# Editing a nanobody against plastocyanin

Target, plastocyanin: MLRKSGLLALALAGHAAPLHAEEHYVLMMGAGYFPDVVYPVVGDTVRFVNSGDAAMMATATDGSWTTGSLPPEAVYILPVTEGLTQEYTNGLSLESDSFVSGVIDHANRAPIELENNQ

Starting nanobody, numbered sequentially like the target: EVQLLESGGGEVQPGGSLRLSCAASGFTSSISIWSWYRQAPGKQREWVSTIFLEGGTNYAESVKGRFTISRDNAKNTLYLQMSSLRAEDTAVYYCAKRDFIEDDDLLYPGPETYWGQGTLVTVKP

Structure prediction before any mutation:
Amino acid sequence: MLRKSGLLALALAGHAAPLHAEEHYVLMMGAGYFPDVVYPVVGDTVRFVNSGDAAMMATATDGSWTTGSLPPEAVYILPVTEGLTQEYTNGLSLESDSFVSGVIDHANRAPIELENNQ
Amino acid sequence: EVQLLESGGGEVQPGGSLRLSCAASGFTSSISIWSWYRQAPGKQREWVSTIFLEGGTNYAESVKGRFTISRDNAKNTLYLQMSSLRAEDTAVYYCAKRDFIEDDDLLYPGPETYWGQGTLVTVKP
């Protein structure tokens, strides 16, 4: 009857955990965010890790979320929610030589449109 | 008690200009990120513009080149200069402020974003 349903049930056996627990790393290294685009789905997390030698910040372009200042080695875990603002920067002027930005692309990858492991 | 009060809304013809203000009172922190949002009838609230801690600014694509965000720290006031207004800009405009706490040269966000009550902008045909 349901070997594929059994596999689907096994894949969903941790329904409360595995489907929304995927973690996406963003390394912060002074010169930027690496990678500068990640593609989570709602329910995942983005883990910011400061791998540089100075404090660094990531702030949504609309100010709705921020890591605050992360000293070297510090970690910030950002839950991906449906309304999460995708673009973020280090908060400097666009004309600054030190301006850096990144994208958390979750709106263009709705689960119905994305069949891969995002 | 802390409050944000928007003003400067009203009716304007297409192509016209308005300047919105948002006066903050009762706040003790001067380290803040400020934003403008708007909500048109029947639509979700959308982001318009942000001014960051060190003065960097960013704008929604729909308003870029037409709107300018600025602030006056001495008056604890945020502004939005709107020009070349269109019917699509009709909305209630909201000010939002997120404070930061400085400790040992690090900046930590406060727990809340504060919102004003809104000011209505109507662009008439």

None of these binders has been made or tested; all structures and binding effects are predictions.

## Trial 1: T50→R, F52→I, R98→T

Problem: What are T50→R, F52→I and R98→T likely to do to binding?

Solution: Likely diminish it, so the starting design remains the incumbent, the best so far. In the binder's CDR2, T50 hydrogen-bonds to the backbone of target D62, and F52 rests against target T59, T61 and G91. In CDR3, R98 grazes target S64. Arginine may be too long to replace threonine, but the variant cannot be placed reliably, and no single edit can be blamed.

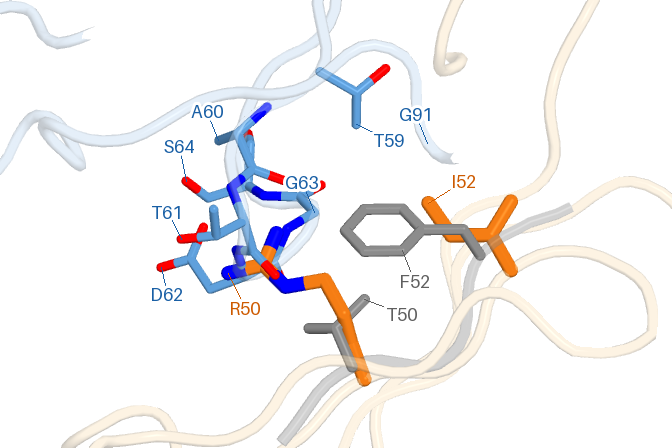
F52→I and T50→R overlaid on the incumbent's pose near target T59, T61, D62 and G91, with old side chains gray, new ones orange and target residues blue. Each close-up shows one of several predicted models, with close polar atoms joined by dashes; the description keeps to bonds found in a majority of the models.

## Trial 2: T50→H, G56→Q, L106→R

Problem: After T50→H, G56→Q and L106→R, does the nanobody bind more or less avidly?

Solution: Less avidly, by prediction. Binder T50 sits against target D62, binder G56 skims target G91, L92 and S93, and binder L106 leans on target S69 and P71. Every replacement is larger, so crowding is plausible, though the new contacts are uncertain.

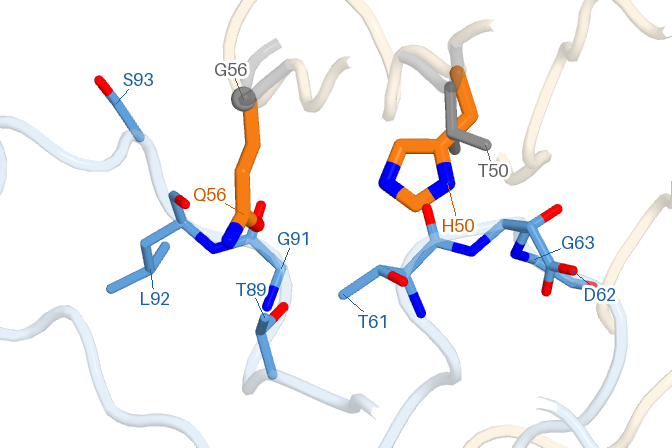
T50→H and G56→Q overlaid on the incumbent's pose near target D62, G91, L92 and S93.

## Trial 3: F100→N

Problem: Does F100→N make the binder stickier?

Solution: No, it is predicted to be less sticky. The ring of F100, in CDR3, lies against target T66, and the variant has no dependable pose. Small, polar asparagine probably cannot replace that broad nonpolar surface.

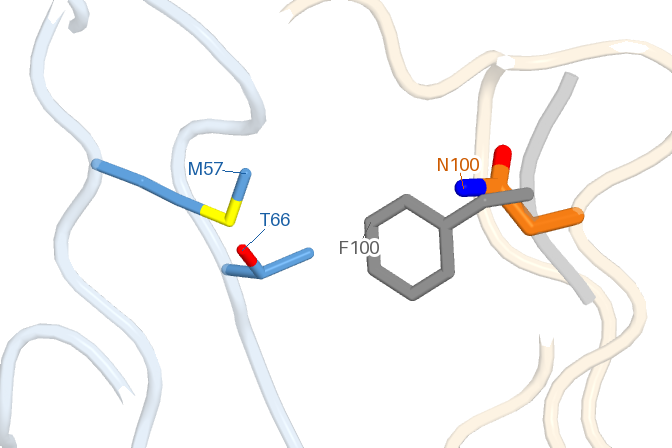
F100→N overlaid on the incumbent's pose near target M57 and T66.

## Trial 4: S35→Y, F52→Q, R98→I

Problem: Does the variant with S35→Y, F52→Q and R98→I gain or lose affinity?

Solution: It loses predicted affinity. S35, in CDR1, hydrogen-bonds to the backbone of target D62, where tyrosine may not fit. The other edits remove the binder's ring beside target T59 and T61 and its charge near target S64. The new interface is unresolved, and these effects cannot be separated.

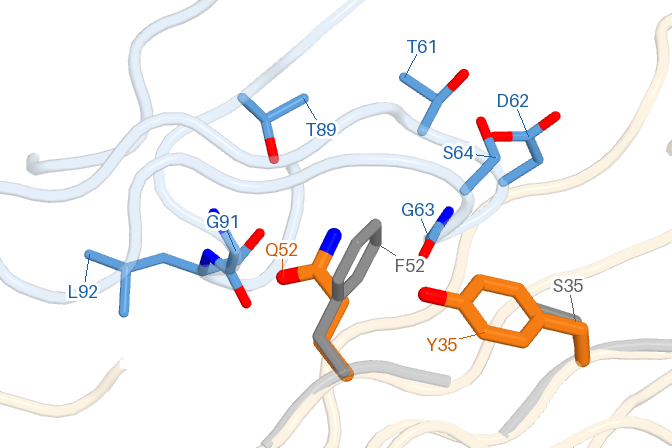
F52→Q and S35→Y overlaid on the incumbent's pose near target T61, D62 and G91.

## Trial 5: L106→T

Problem: What's L106→T likely to do to binding?

Solution: Likely diminish it. L106, in CDR3, covers target S69 and P71. Threonine is shorter and more polar, so it presumably suits proline's nonpolar ring less well, although its position is uncertain.

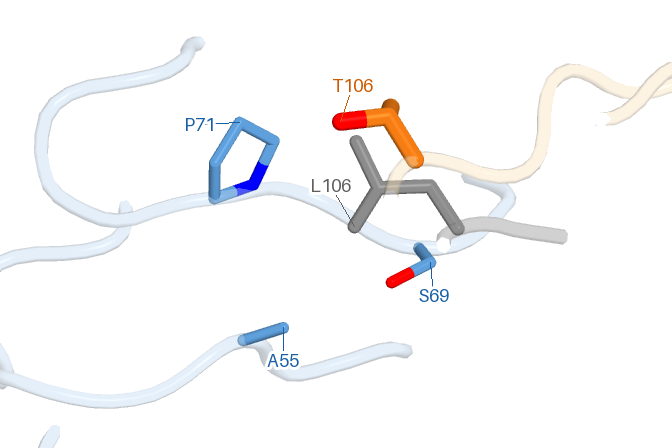
L106→T beside target A55, S69 and P71.

## Trial 6: F100→T

Problem: After F100→T, does the nanobody bind more or less avidly?

Solution: Less avidly, the prediction suggests. The binder gives up its ring against target T66, and no convincing arrangement emerges. Threonine offers a methyl group, but probably too little reach and surface.

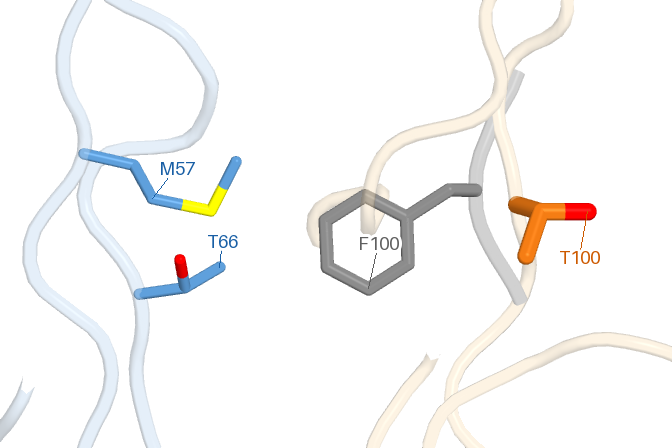
F100→T beside target M57 and T66.

## Trial 7: L106→G

Problem: Does L106→G make the binder stickier?

Solution: No, it is expected to be less sticky. Glycine removes the side chain that meets target S69 and P71 and may also loosen CDR3. Either could explain why the variant finds no clear fit.

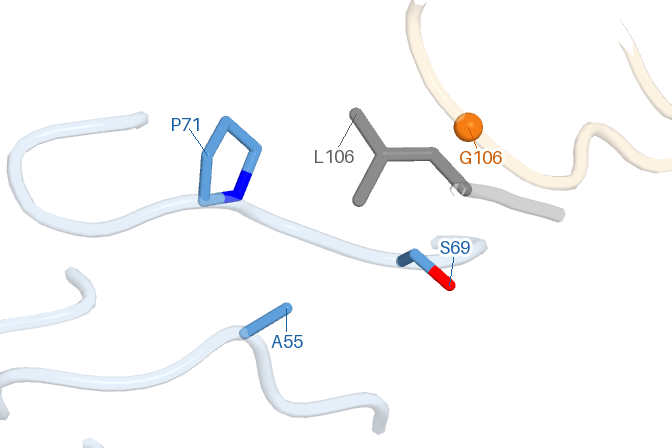
L106→G overlaid on the incumbent's pose near target A55, S69 and P71.

## Trial 8: S35→Y, G56→I, F100→H

Problem: With S35→Y, G56→I and F100→H, is affinity gained or lost?

Solution: Computed affinity is lost. The binder adds bulk beside target D62 and L92 and trades its ring at target T66 for a smaller, more polar one. Any of these could hurt, and there is no trustworthy structure to distinguish them.

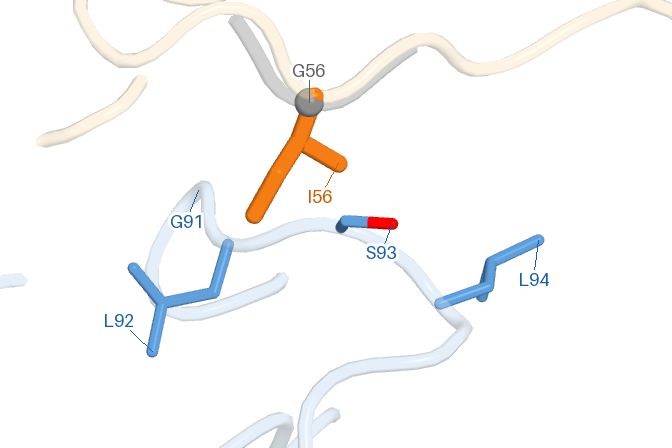
G56→I overlaid on the incumbent's pose near target G91, L92, S93 and L94.

## Trial 9: S35→T

Problem: What's S35→T likely to do to binding?

Solution: Likely enhance it, and this variant becomes the incumbent. Binder S35 hydrogen-bonds to the backbone of target D62, whereas T35 only brushes that residue, so the contacts do not explain the gain. Threonine keeps a hydroxyl and favors strand conformations, which might steady the binder locally.

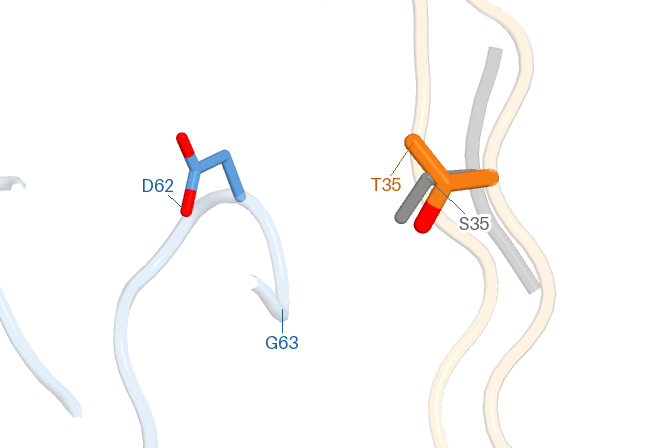
S35→T beside target D62 and G63.

## Trial 10: S30→G, F52→L, E54→A

Problem: After S30→G, F52→L and E54→A, does the nanobody bind more or less avidly?

Solution: Far less avidly, by prediction, so the S35→T design stays. In that incumbent, binder F52 meets target T59 and T61, binder E54 meets target L92, and S30 in CDR1 has no lasting contact. The variant's placement is unreliable, leaving the cause open.

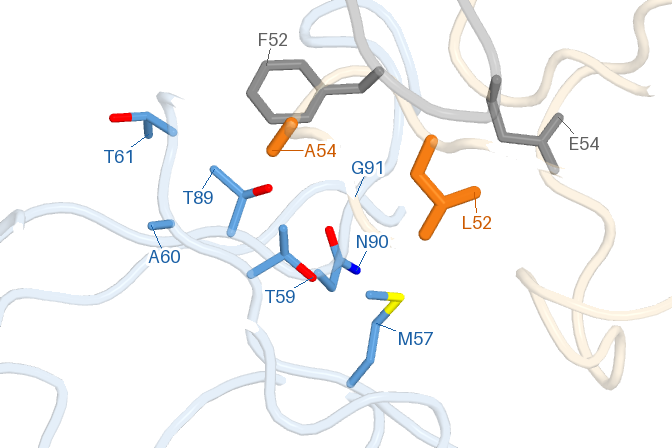
F52→L and E54→A beside target M57, T59, T61 and G91.

## Trial 11: F100→H

Problem: Does F100→H make the binder stickier?

Solution: No, it is modelled as far less sticky. Histidine keeps an aromatic ring at the position facing target T66, yet yields no settled complex. Phenylalanine's size or nonpolar character seems to matter beyond aromaticity.

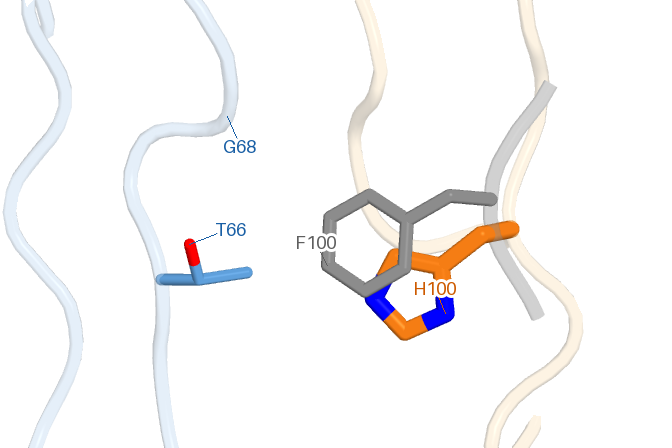
F100→H overlaid on the incumbent's pose near target T66 and G68.

## Trial 12: F52→L, E54→A, D103→V

Problem: Does the variant with F52→L, E54→A and D103→V gain or lose affinity?

Solution: It gains a great deal of predicted affinity, and all three edits join S35→T in the incumbent. Where binder F52 presses on target T59 and T61, L52 lightly touches target T59, A60, T61, G63, T89 and G91. Binder A54 keeps the contact with target L92, while neither D103 nor V103 in CDR3 engages the target steadily.

Removing two negative charges may ease repulsion from this acidic target. However, trial 10 shares both CDR2 edits, so their value appears to depend on context. That variant differs only at binder positions 30 and 103, and direct contacts do not explain the reversal.

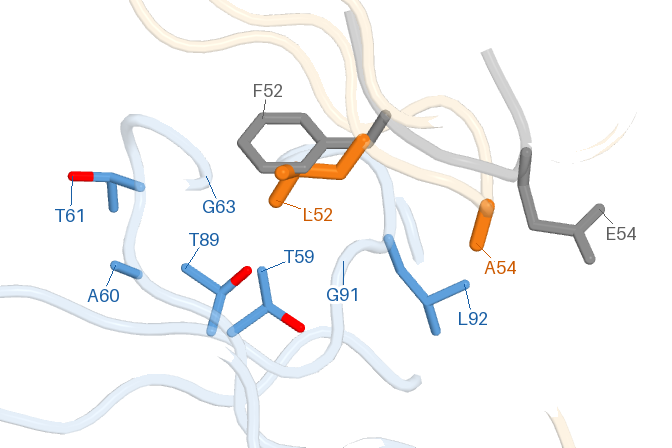
F52→L and E54→A beside target T59, T61, G91 and L92.

## Trial 13: L106→V, L107→S, Y108→S

Problem: What are L106→V, L107→S and Y108→S likely to do to binding?

Solution: Likely diminish it sharply. This CDR3 stretch gathers around target S69: binder L106 lies against it and target P71, binder L107 hydrogen-bonds to it through the backbone, and binder Y108 grazes it. Serine could make the same backbone bonds, but shrinking three side chains may cost both packing and loop shape. The new geometry is undetermined.

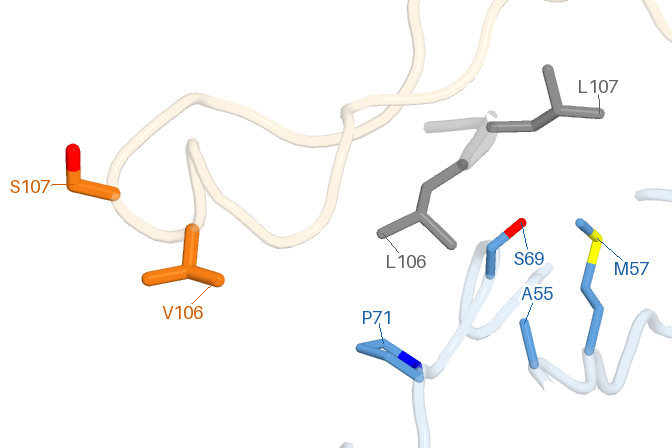
L106→V and L107→S overlaid on the incumbent's pose near target S69 and P71.

## Trial 14: L106→A

Problem: After L106→A, does the nanobody bind more or less avidly?

Solution: Far less avidly, as computed. Alanine is nonpolar but probably too short to span target S69 and P71, and no reliable pose results. Together with threonine and glycine, it suggests that leucine's reach matters.

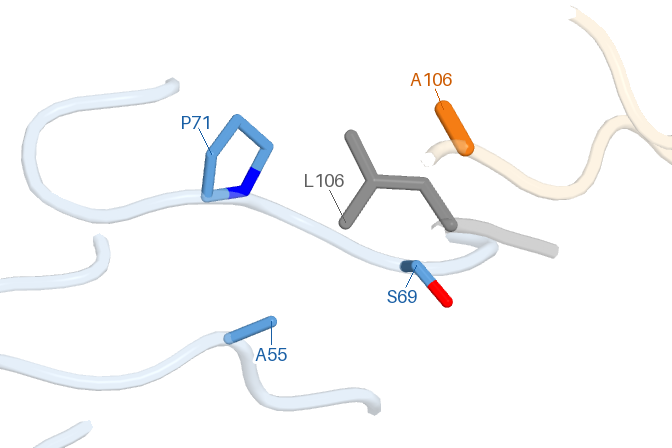
L106→A beside target A55, S69 and P71.

## Trial 15: F100→Y

Problem: Does F100→Y make the binder stickier?

Solution: No, it is predicted to be much less sticky. Tyrosine adds only a hydroxyl to the ring that meets target T66. That group may clash or be buried without a partner, though the modelled complex is too uncertain to tell.

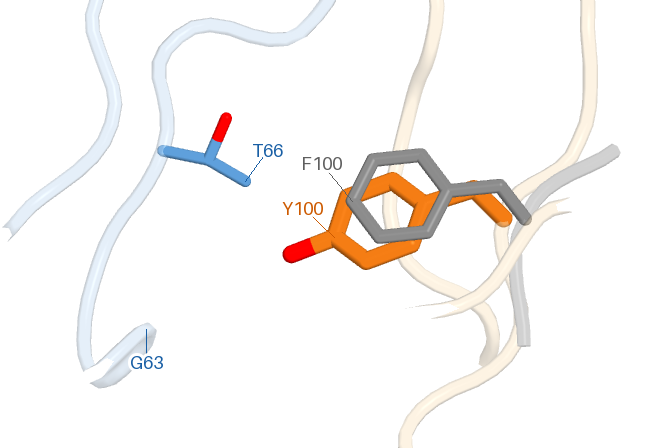
F100→Y overlaid on the incumbent's pose near target G63 and T66.

## Trial 16: L53→V, G56→A, Y108→W

Problem: With L53→V, G56→A and Y108→W, is affinity gained or lost?

Solution: Predicted affinity is lost. Binder L53 nestles against target M57, whereas V53 merely skims target G91. Binder A56 picks up faint contacts with target S93 and E95 that G56 lacks, and binder W108 loses tyrosine's light touch on target S69. Giving up the nonpolar leucine–methionine pairing is a plausible cause, but it is not isolated here.

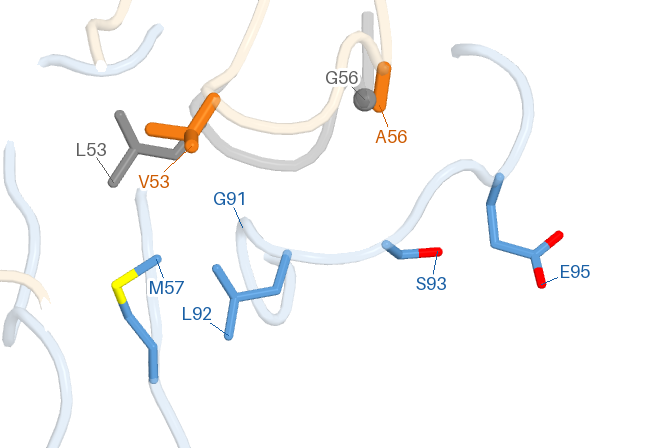
G56→A and L53→V beside target M57, G91, S93 and E95.

## Trial 17: T50→E, L52→N, N58→L

Problem: What are T50→E, L52→N and N58→L likely to do to binding?

Solution: Likely diminish it greatly. Binder T50 and N58 hydrogen-bond to the backbones of target D62 and T61, respectively. Glutamate may repel that aspartate, leucine's side chain cannot hydrogen-bond, and L52→N makes a lightly contacting side chain polar. With no credible pose, each edit's share is unknown.

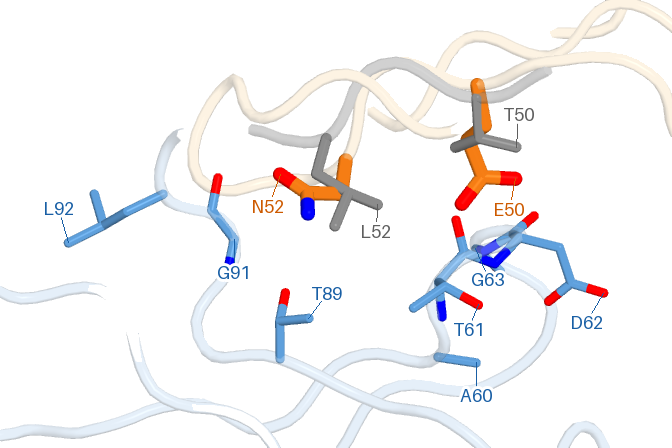
L52→N and T50→E overlaid on the incumbent's pose near target T61, D62 and G91.

## The design with S35→T, F52→L, E54→A and D103→V

The best design comes from trial 12. It is predicted to bind far better than the start, with moderate confidence in its interface.

Final sequence: EVQLLESGGGEVQPGGSLRLSCAASGFTSSISIWTWYRQAPGKQREWVSTILLAGGTNYAESVKGRFTISRDNAKNTLYLQMSSLRAEDTAVYYCAKRDFIEVDDLLYPGPETYWGQGTLVTVKP

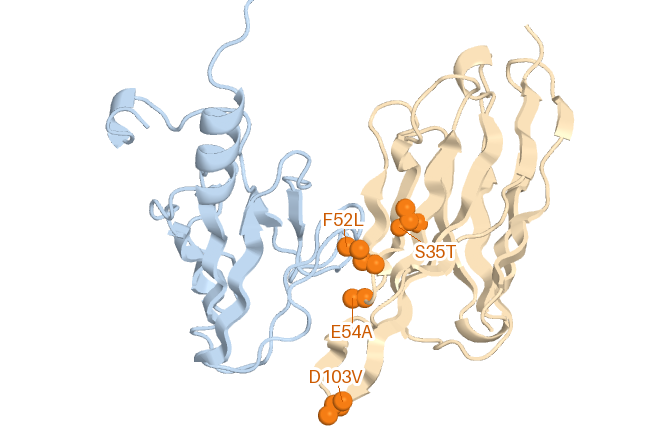
The final complex, with the target pale blue, the binder pale orange and side chains that differ from the start as orange spheres.

## What this target wants

The predictions favor close packing and hydrogen bonds to the backbone of the target's loops. In the binder's CDR3, they favor phenylalanine at 100 against target T66 and leucine at 106 against target S69 and P71; every replacement tried at either position fares worse. The backbone of binder L107 also bonds to target S69, and binder P109 adds packing at target T66.

In CDR2, the favored design keeps the neutral, polar T50 and N58 bonded to target D62 and T61, with nonpolar L53 and A54 against target M57 and L92. Binder I33 and W47 rest on target G63 and D62. The predictions also favor threonine at binder position 35, and L52, A54 and V103 as a set.

They argue against shortening binder L106 or adding polarity at binder F100. Bulky or charged residues at binder position 50 and tyrosine at 35 also look unfavorable, though that evidence comes only from combined edits.